Biochemist: This site on a reverse transcriptase-like protein from Exiguobacterium mixes exposed hydrophobic side chains with acidic and basic ones. How does a minibinder cover the greasy parts without stranding a charge away from water?

The target sequence is MVELYFDGAVRPSNDDAAVGIFCKNSEGQVIERTFRITAENNHEAEFQAFLKAVELAEELLSQGESVFSFRTDSEAVSLAVEREFAKNKRIQIYFDPAFERFSRLPLAFVKWIPRSENKADRVAKDALNEY

The starting binder is MKNKKDKEEKLTIKLKNNGKPLELTITVRPEEKGVEVKMKGDDDDFSFFIGERQARKLVKSAIKLAKAQQ

Co-folded model of the target and the binder:
């Protein structure tokens, strides 16, 4: 099974933000990814992080993986996946394509976790600090 | 009513992920709002709770994947 942790980090003073992904594949290999993004708030950054995590899952699918555990401390992302819907139009531009692609994965789910358990939290914060 | 475990219902699906065996167990308990999912591999197992809607989709996907692997 692939473990995919994702998180977004935002700078309080501007729209600078980052995505962090911590991934452990079925062979126990650790993969970390970071992305510089812009986001007006934490929710936008978290949903962009979900999209980036789905993109990595698709790469791993092409390499033979078929079972994906997505892990987030975002209640907003977890709820949107459970409801299959995000209400806010600015969120929809990230959630809708991410959920469509997530839904095509052979076996995938999103697990809510406390922030202390989110291995992507440090990855995202370190990426933001490298601006 | 007896023991809580006596009222639970379980479904177990045997899968492979990247050639490695993986076992998915879904446990439904009447007094709980969520559904317990347990994943058991070679060296790892873990469990978590998800909503009923996601659980139904997970079961359908797991059955489809298991059939494709036969």
């Amino acid at each position: 099974m692939v473990e995919l942790y994702f998180d977004g980090a935002v700078r309080p003073s501007n729209d600078d933000a980052a995505v962090g992904i911590f991934c452990k594949n079925s062979e126990g290999q650790v993969i970390e990814r970071t992305f510089r993004i812009t986001a007006e708030n934490n929710h936008e950054a978290e949903f962009q992080a979900f999209l980036k995590a789905v993109e990595l899952a698709e790469e791993l699918l092409s390499q033979g993986e078929s079972v994906f555990s997505f892990r987030t401390d975002s209640e907003a992302v977890s709820l949107a996946v459970e409801r299959e819907f995000a209400k806010n139009k600015r969120i929809q531009i990230y959630f809708d394509p991410a959920f469509e692609r997530f839904s095509r994965l052979p076996l995938a789910f999103v697990k809510w976790i406390p922030r202390s358990e989110n291995k992507a939290d440090r990855v995202a914060k370190d990426a933001l600090n490298e601006y | 009513m007896k023991n809580k475990k006596d009222k639970e219902e379980k479904l177990t699906i045997k899968l492979k992920n990247n050639g490695k065996p993986l076992e998915l167990t879904i446990t439904v308990r009447p007094e709980e709002k969520g559904v317990e999912v347990k994943m058991k591999g070679d060296d790892d197992d873990f469990s978590f709770f998800i909503g009923e809607r996601q659980a139904r989709k997970l079961v359908k996907s797991a059955i489809k994947l298991a059939k494709a692997q036969q």

Structural biologist: We can compare each mutant with the reference, the best design so far. All the structures and binding outcomes are computed, with no measurements behind them.

Biochemist: Does Ala62 to Met in the binder improve binding, or is it a liability?

Structural biologist: It's predicted to be a severe liability. Ala62, on the binder's helix, rests against target Leu107. The mutant has no reliable bound structure, so I can only infer that methionine is too long for that space.

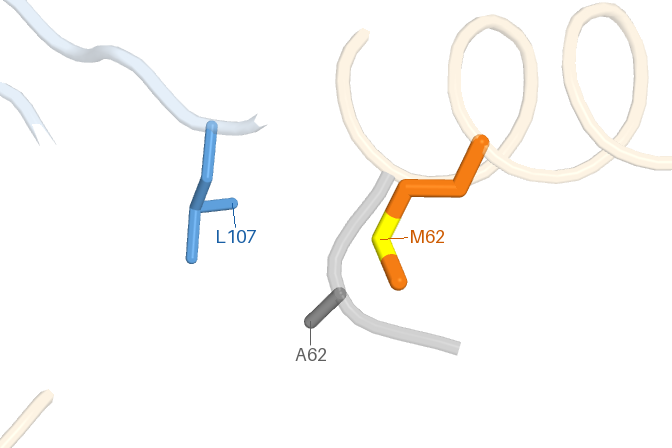
Ala62 to Met, laid onto the reference pose, with the old side chain gray, the new one orange and target Leu107 blue. Throughout, dashed lines are the polar contacts of just the one model drawn; the text counts only contacts that most of the models share.

Biochemist: Is the mutant with Asn17 to Tyr and Gly51 to His a stronger or weaker binder?

Structural biologist: Much weaker, by prediction. Asn17, on the first strand, hydrogen-bonds to target Glu65 and the backbone of Ser66 and Val67, while Gly51, on the fourth, grazes target Glu82. The mutant can't be placed with confidence. Either new ring might crowd the interface.

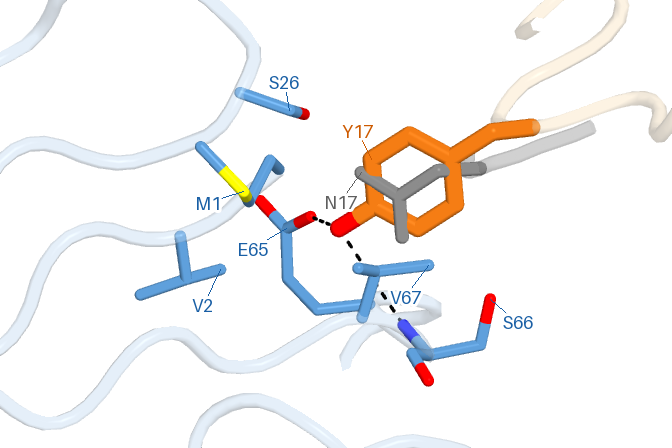
Asn17 to Tyr, with target Glu65, Ser66 and Val67.

Biochemist: Do Asn18 to Leu and Met39 to Trp make the binder less effective?

Structural biologist: Yes, less effective in the model. Leucine in the loop forfeits Asn18's hydrogen bond to target Ser26 and lies against Gly64 and Glu65. Tryptophan, on the third strand, reaches beyond target Met1 to Val67 and Leu107, but binder Ala62 loses Leu107, and binder Asn17 trades its Val67 backbone bond for one to Ser26. The added bulk may displace useful contacts, though either replacement could be responsible.

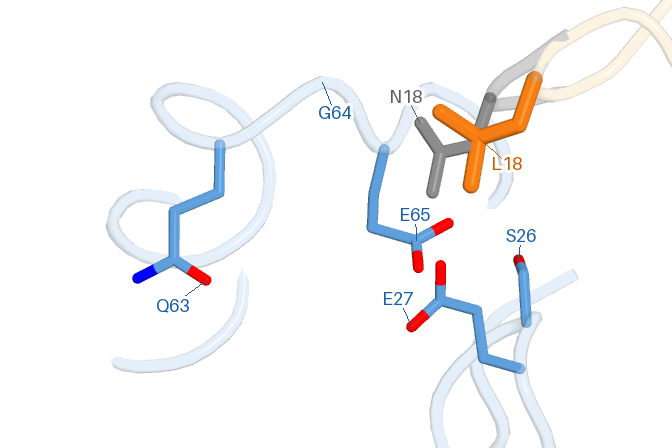
Asn18 to Leu, with target Ser26, Gly64 and Glu65.

Biochemist: Do Asn17 to Phe and Arg53 to Tyr compromise binding?

Structural biologist: Yes, predicted binding suffers badly. Phenylalanine can't make Asn17's side-chain hydrogen bonds, and tyrosine can't reproduce the salt bridge from Arg53, on the helix, to target Glu84. That is chemical inference, since no dependable pose emerges.

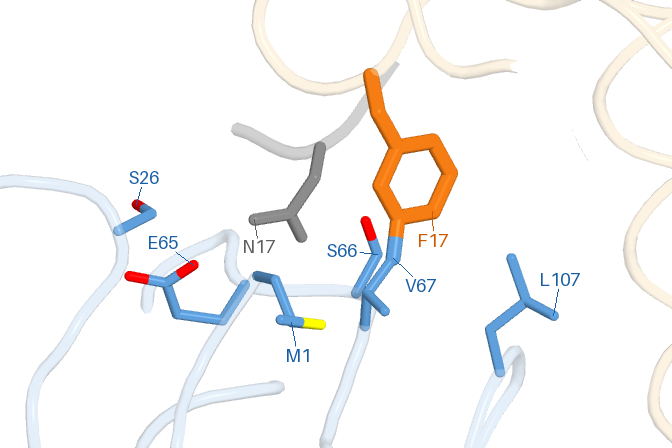
Asn17 to Phe, with target Glu65, Ser66, Val67 and Leu107.

Biochemist: Are Asn18 to Glu and Glu52 to Arg an improvement or a liability?

Structural biologist: A predicted liability. Glu18 exchanges the hydrogen bond to target Ser26 for one to the backbone of target Glu65, whose own negative charge lies close by. Repulsion is a plausible cause. Helix position 52 only brushes target Glu82 with either side chain, but I can't exclude a contribution from it.

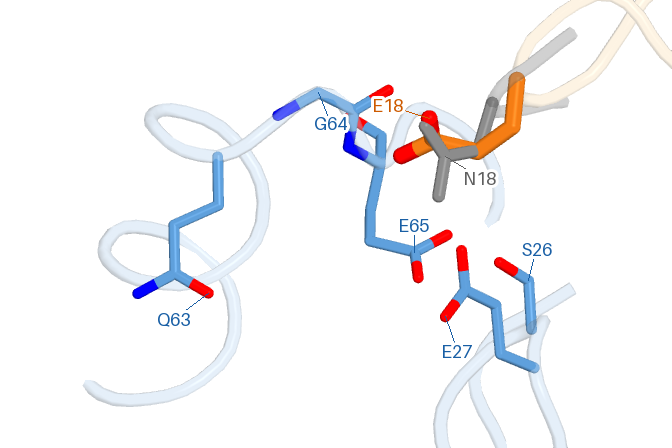
Asn18 to Glu, with target Ser26, Gly64 and Glu65.

Biochemist: Is the Ser47 to Met mutant stronger or weaker than the reference?

Structural biologist: Neither, it's computed to be about on par, so it isn't kept. Both side chains at this fourth-strand position hardly reach target Lys111. Binder Met39 gains contact with target Phe109, to no evident benefit.

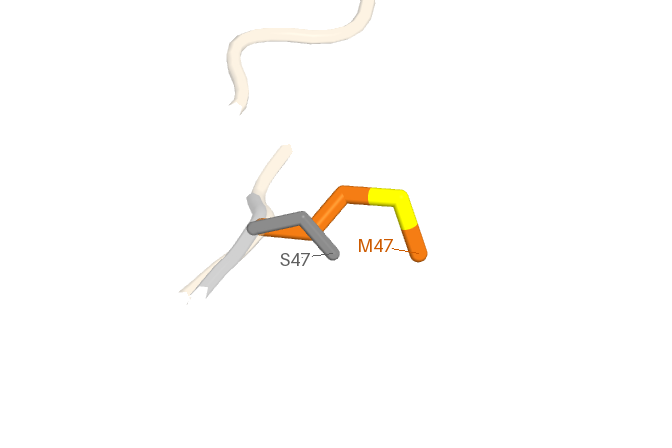
Ser47 to Met, with no target residue near enough to draw.

Biochemist: Do Asn17 to His and Ser47 to Asp render the binder less effective?

Structural biologist: Yes, it's expected to bind less well. His17 hydrogen-bonds to target Glu65, Ser66 and the Met1 backbone, while Asp47 stays at the fringe of target Lys111. Binder Lys20, however, loses its bond to the backbone of target Ser26. The ring may unsettle its neighbours, but the contacts don't clearly explain the decline.

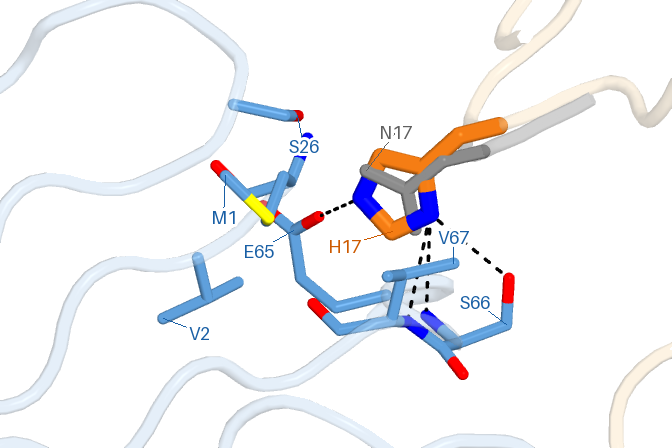
Asn17 to His, with target Met1, Ser26, Glu65 and Ser66.

Biochemist: Do Leu15 to Ile and Glu52 to Lys compromise binding?

Structural biologist: No, the prediction roughly matches the reference, which stays. On the first strand, Leu15 skims target Leu107, and isoleucine skims Val67 as well. Lys52 remains marginal to target Glu82, forming no salt bridge, which may be why reversing the charge achieves so little.

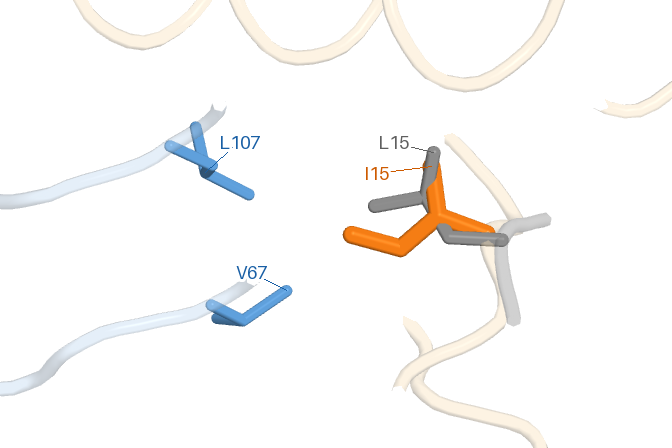
Leu15 to Ile, with target Val67 and Leu107.

Biochemist: Do Lys16 to Ile and Arg53 to Met help or hurt?

Structural biologist: Neither, they're neutral in the model. First-strand position 16 loses a faint contact with target Ser66. Met53 gives up the salt bridge to target Glu84, but its backbone bonds to target Glu82. Binder Asn18 and Gln54 pick up target Glu65 and Val81 respectively, while binder Leu65 leaves Ser66. The bridge seems dispensable, or at least replaceable.

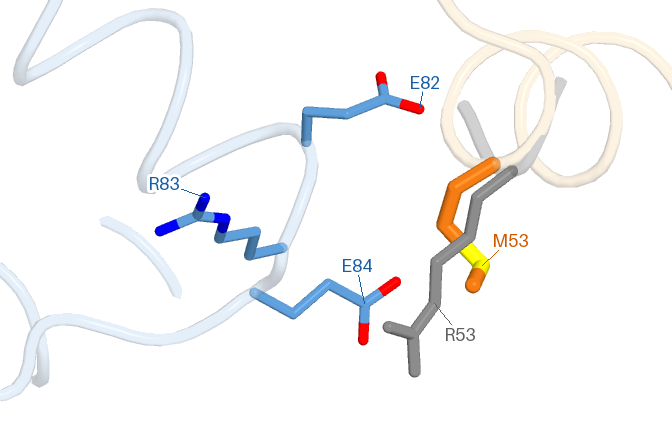
Arg53 to Met, with target Glu82, Arg83 and Glu84.

Biochemist: Does Ala62 to Trp give a stronger or weaker binder?

Structural biologist: A far weaker one is predicted, so the starting design remains the reference. Alanine fits against target Leu107, whereas tryptophan yields no trustworthy complex. Together with methionine, this suggests that the helix lies too close to the target here for a large side chain, however hydrophobic.

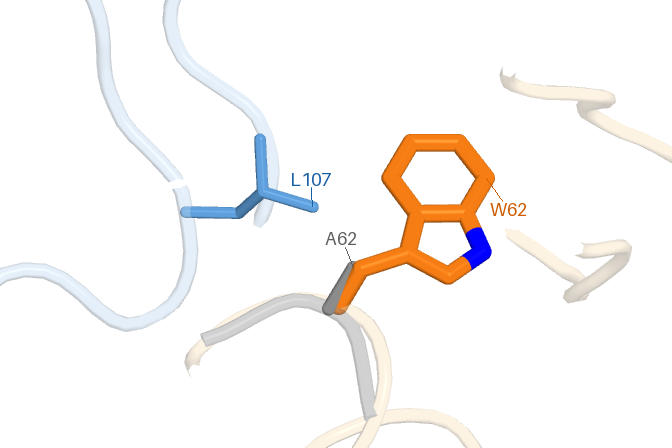
Ala62 to Trp, with target Leu107.

Biochemist: Does Phe46 to Glu make the binder less effective?

Structural biologist: No, it's predicted to be more effective, and it becomes the reference. Phe46, on the fourth strand, leans on target Met1. Glutamate keeps that contact, hydrogen-bonds to target Ser69 and forms salt bridges with target Arg71 and Lys111. Binder Met39 also reaches target Phe109. A carboxylate probably suits this basic patch because it offers charge pairing and hydrogen-bond acceptors that the ring lacks.

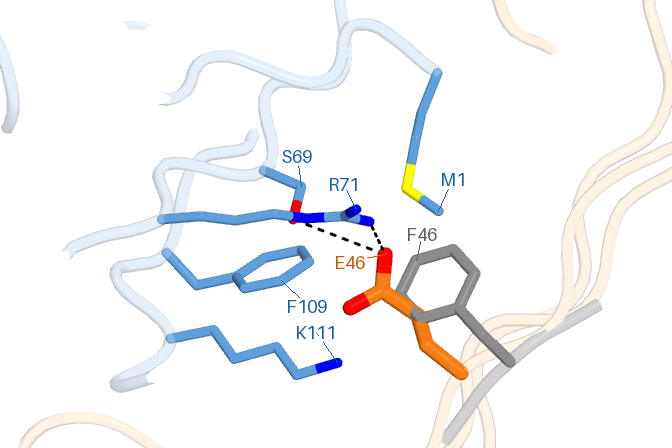
Phe46 to Glu, with target Met1, Ser69, Arg71 and Lys111.

Biochemist: Do Ile50 to Leu and Lys57 to Arg compromise binding relative to that reference?

Structural biologist: No, they're a computed improvement, and both carry forward. Arg57, on the helix, retains lysine's salt bridge to target Glu84 and adds packing against target Phe99, as suits a broad, flat guanidinium group. Leu50, on the fourth strand, lightly touches target Phe109 and Val110, where isoleucine has no consistent contact. Elsewhere, binder Ser61 meets target Leu107 and binder Arg53 bonds to the backbone of target Arg83, though binder Gly51 loses its backbone bond to target Glu82. I can't divide the credit between the replacements.

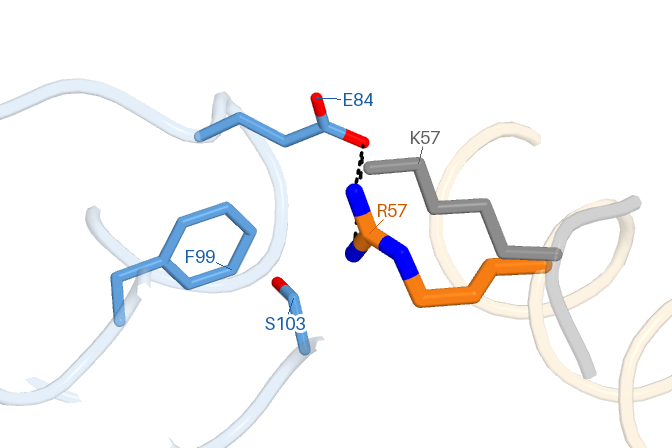
Lys57 to Arg, with target Glu84, Phe99 and Ser103.

Biochemist: Do Asn17 to Ser and Gln54 to Ala improve binding, or are they a liability?

Structural biologist: They improve predicted binding, and both join the reference. Ser17 gives up asparagine's hydrogen bonds to target Glu65, Ser66 and Val67, but still touches Val67 and bonds to the backbone of target Met1. On the helix, Ala54 loses glutamine's contacts with target Phe109 and Val110 and settles against target Glu82, keeping its backbone bond there. Another backbone bond to Glu82 shifts from binder Glu52 to Gly51, and binder Arg57 gains a bond to the backbone of target Val81. Smaller side chains may let the binder seat more closely, although neither replacement is tested alone.

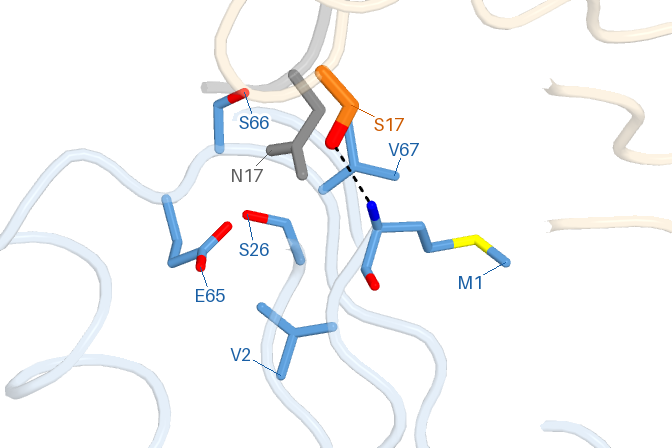
Asn17 to Ser, with target Met1, Glu65, Ser66 and Val67.

Biochemist: Is the Ser47 to Arg mutant stronger or weaker?

Structural biologist: Neither, its modelled binding is about level, and serine stays. Arginine, like serine, scarcely meets target Lys111. This position seems too peripheral for the added positive charge to matter much.

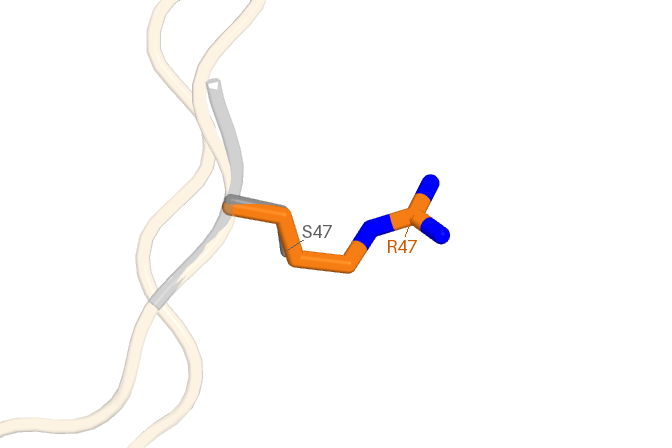
Ser47 to Arg, with no target residue within drawing distance.

Biochemist: Does Glu46 to Ala render the binder less effective?

Structural biologist: Yes, according to the prediction. Alanine loses the hydrogen bond to target Ser69 and the salt bridges to Arg71 and Lys111, and only grazes Met1. Bonds from binder Arg53 to target Glu82 and binder Arg57 to target Val81 also disappear. This suggests that glutamate contributes through its own interactions, beyond simply removing a bulky ring.

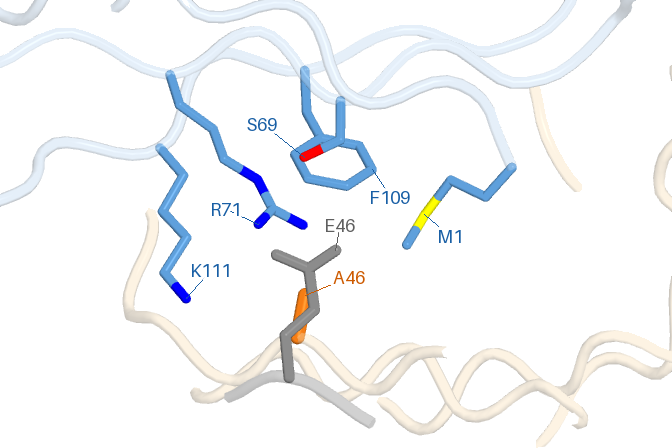
Glu46 to Ala, with target Met1, Ser69, Arg71 and Lys111.

Biochemist: Do Asp44 to Val and Ala55 to Gly compromise binding?

Structural biologist: No, they're expected to match the reference and aren't adopted. Valine preserves the loop's contact with target Met1 and removes a negative charge near target Glu3. Binder Glu46 now lies near Glu3, though, so the repulsion may just move. Helix position 55 has no persistent target contact either way.

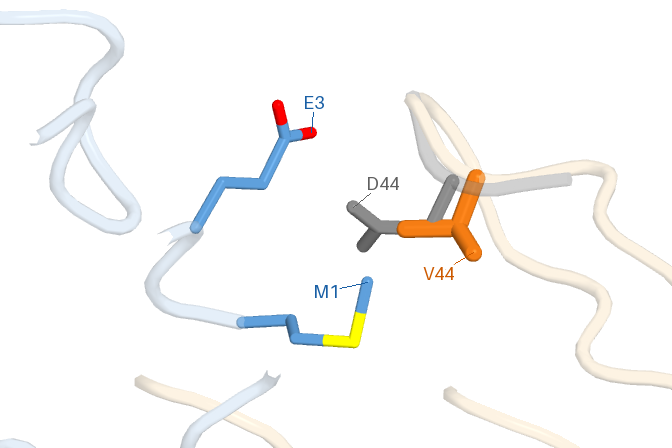
Asp44 to Val, with target Met1 and Glu3.

Biochemist: Are Glu46 to Phe and Arg53 to His an improvement or a liability?

Structural biologist: A liability in the model. Phe46 lies against target Met1, Phe109 and Lys111 but sacrifices the salt bridges and the Ser69 hydrogen bond. His53 bonds to target Glu84 in place of Glu82 and Arg83. Losing the carboxylate is the likelier cause, given the alanine result, although histidine may contribute.

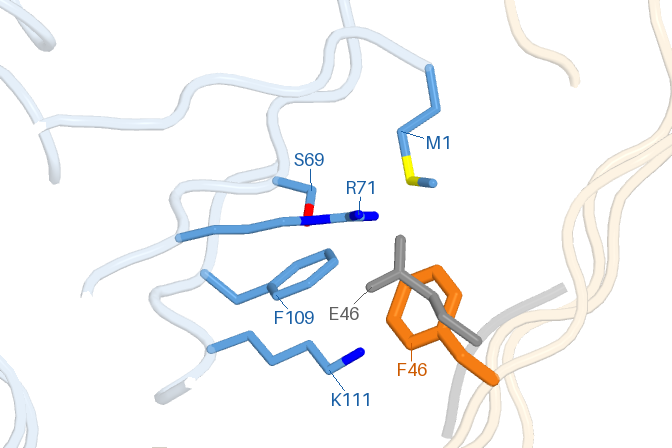
Glu46 to Phe, with target Met1, Arg71, Phe109 and Lys111.

Biochemist: Which design comes out best overall?

Structural biologist: The one carrying Asn17 to Ser, Phe46 to Glu, Ile50 to Leu, Gln54 to Ala and Lys57 to Arg. It's predicted to bind far better than the start, with a confidently modelled interface.

Its sequence is MKNKKDKEEKLTIKLKSNGKPLELTITVRPEEKGVEVKMKGDDDDESFFLGERAARRLVKSAIKLAKAQQ

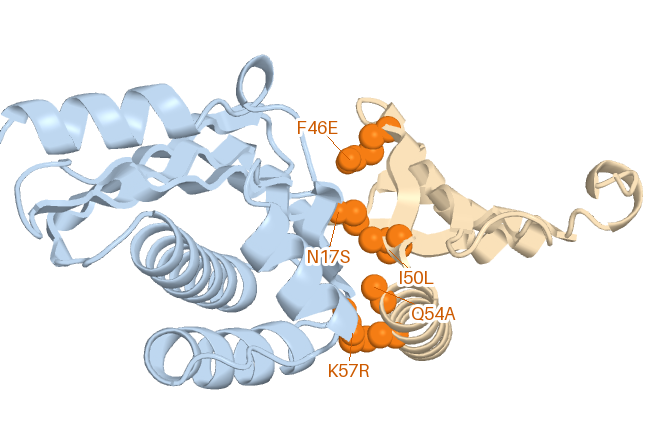
The whole final complex, with the target pale blue, the binder pale orange and the side chains that differ from the start as orange spheres.

Biochemist: So what does this target want from a binder?

Structural biologist: The predictions favor hydrophobic cover with well-placed charges beside it. Binder Leu22, Met39, Phe48, Leu58 and Leu65 cover target Met1, Val67, Leu107 and Phe109, though that rests mostly on contacts rather than replacements. Binder position 62 does best as a small alanine against Leu107.

The clearest polar preference is glutamate at binder position 46, facing target Ser69, Arg71 and Lys111. Arginine at 57, spanning target Glu84 and Phe99, is favored together with leucine at 50. Serine at 17, by the target's Met1 backbone, is favored together with alanine at 54, against target Glu82. Binder positions 47 and 52 offer little in the replacements tried.

The predictions argue against bulk at binder position 62 and against losing the carboxylate at 46. Less certainly, because those replacements come in pairs, they also disfavor rings at 17 and trading Asn18's hydrogen bond to target Ser26 for leucine or for an acid beside target Glu65.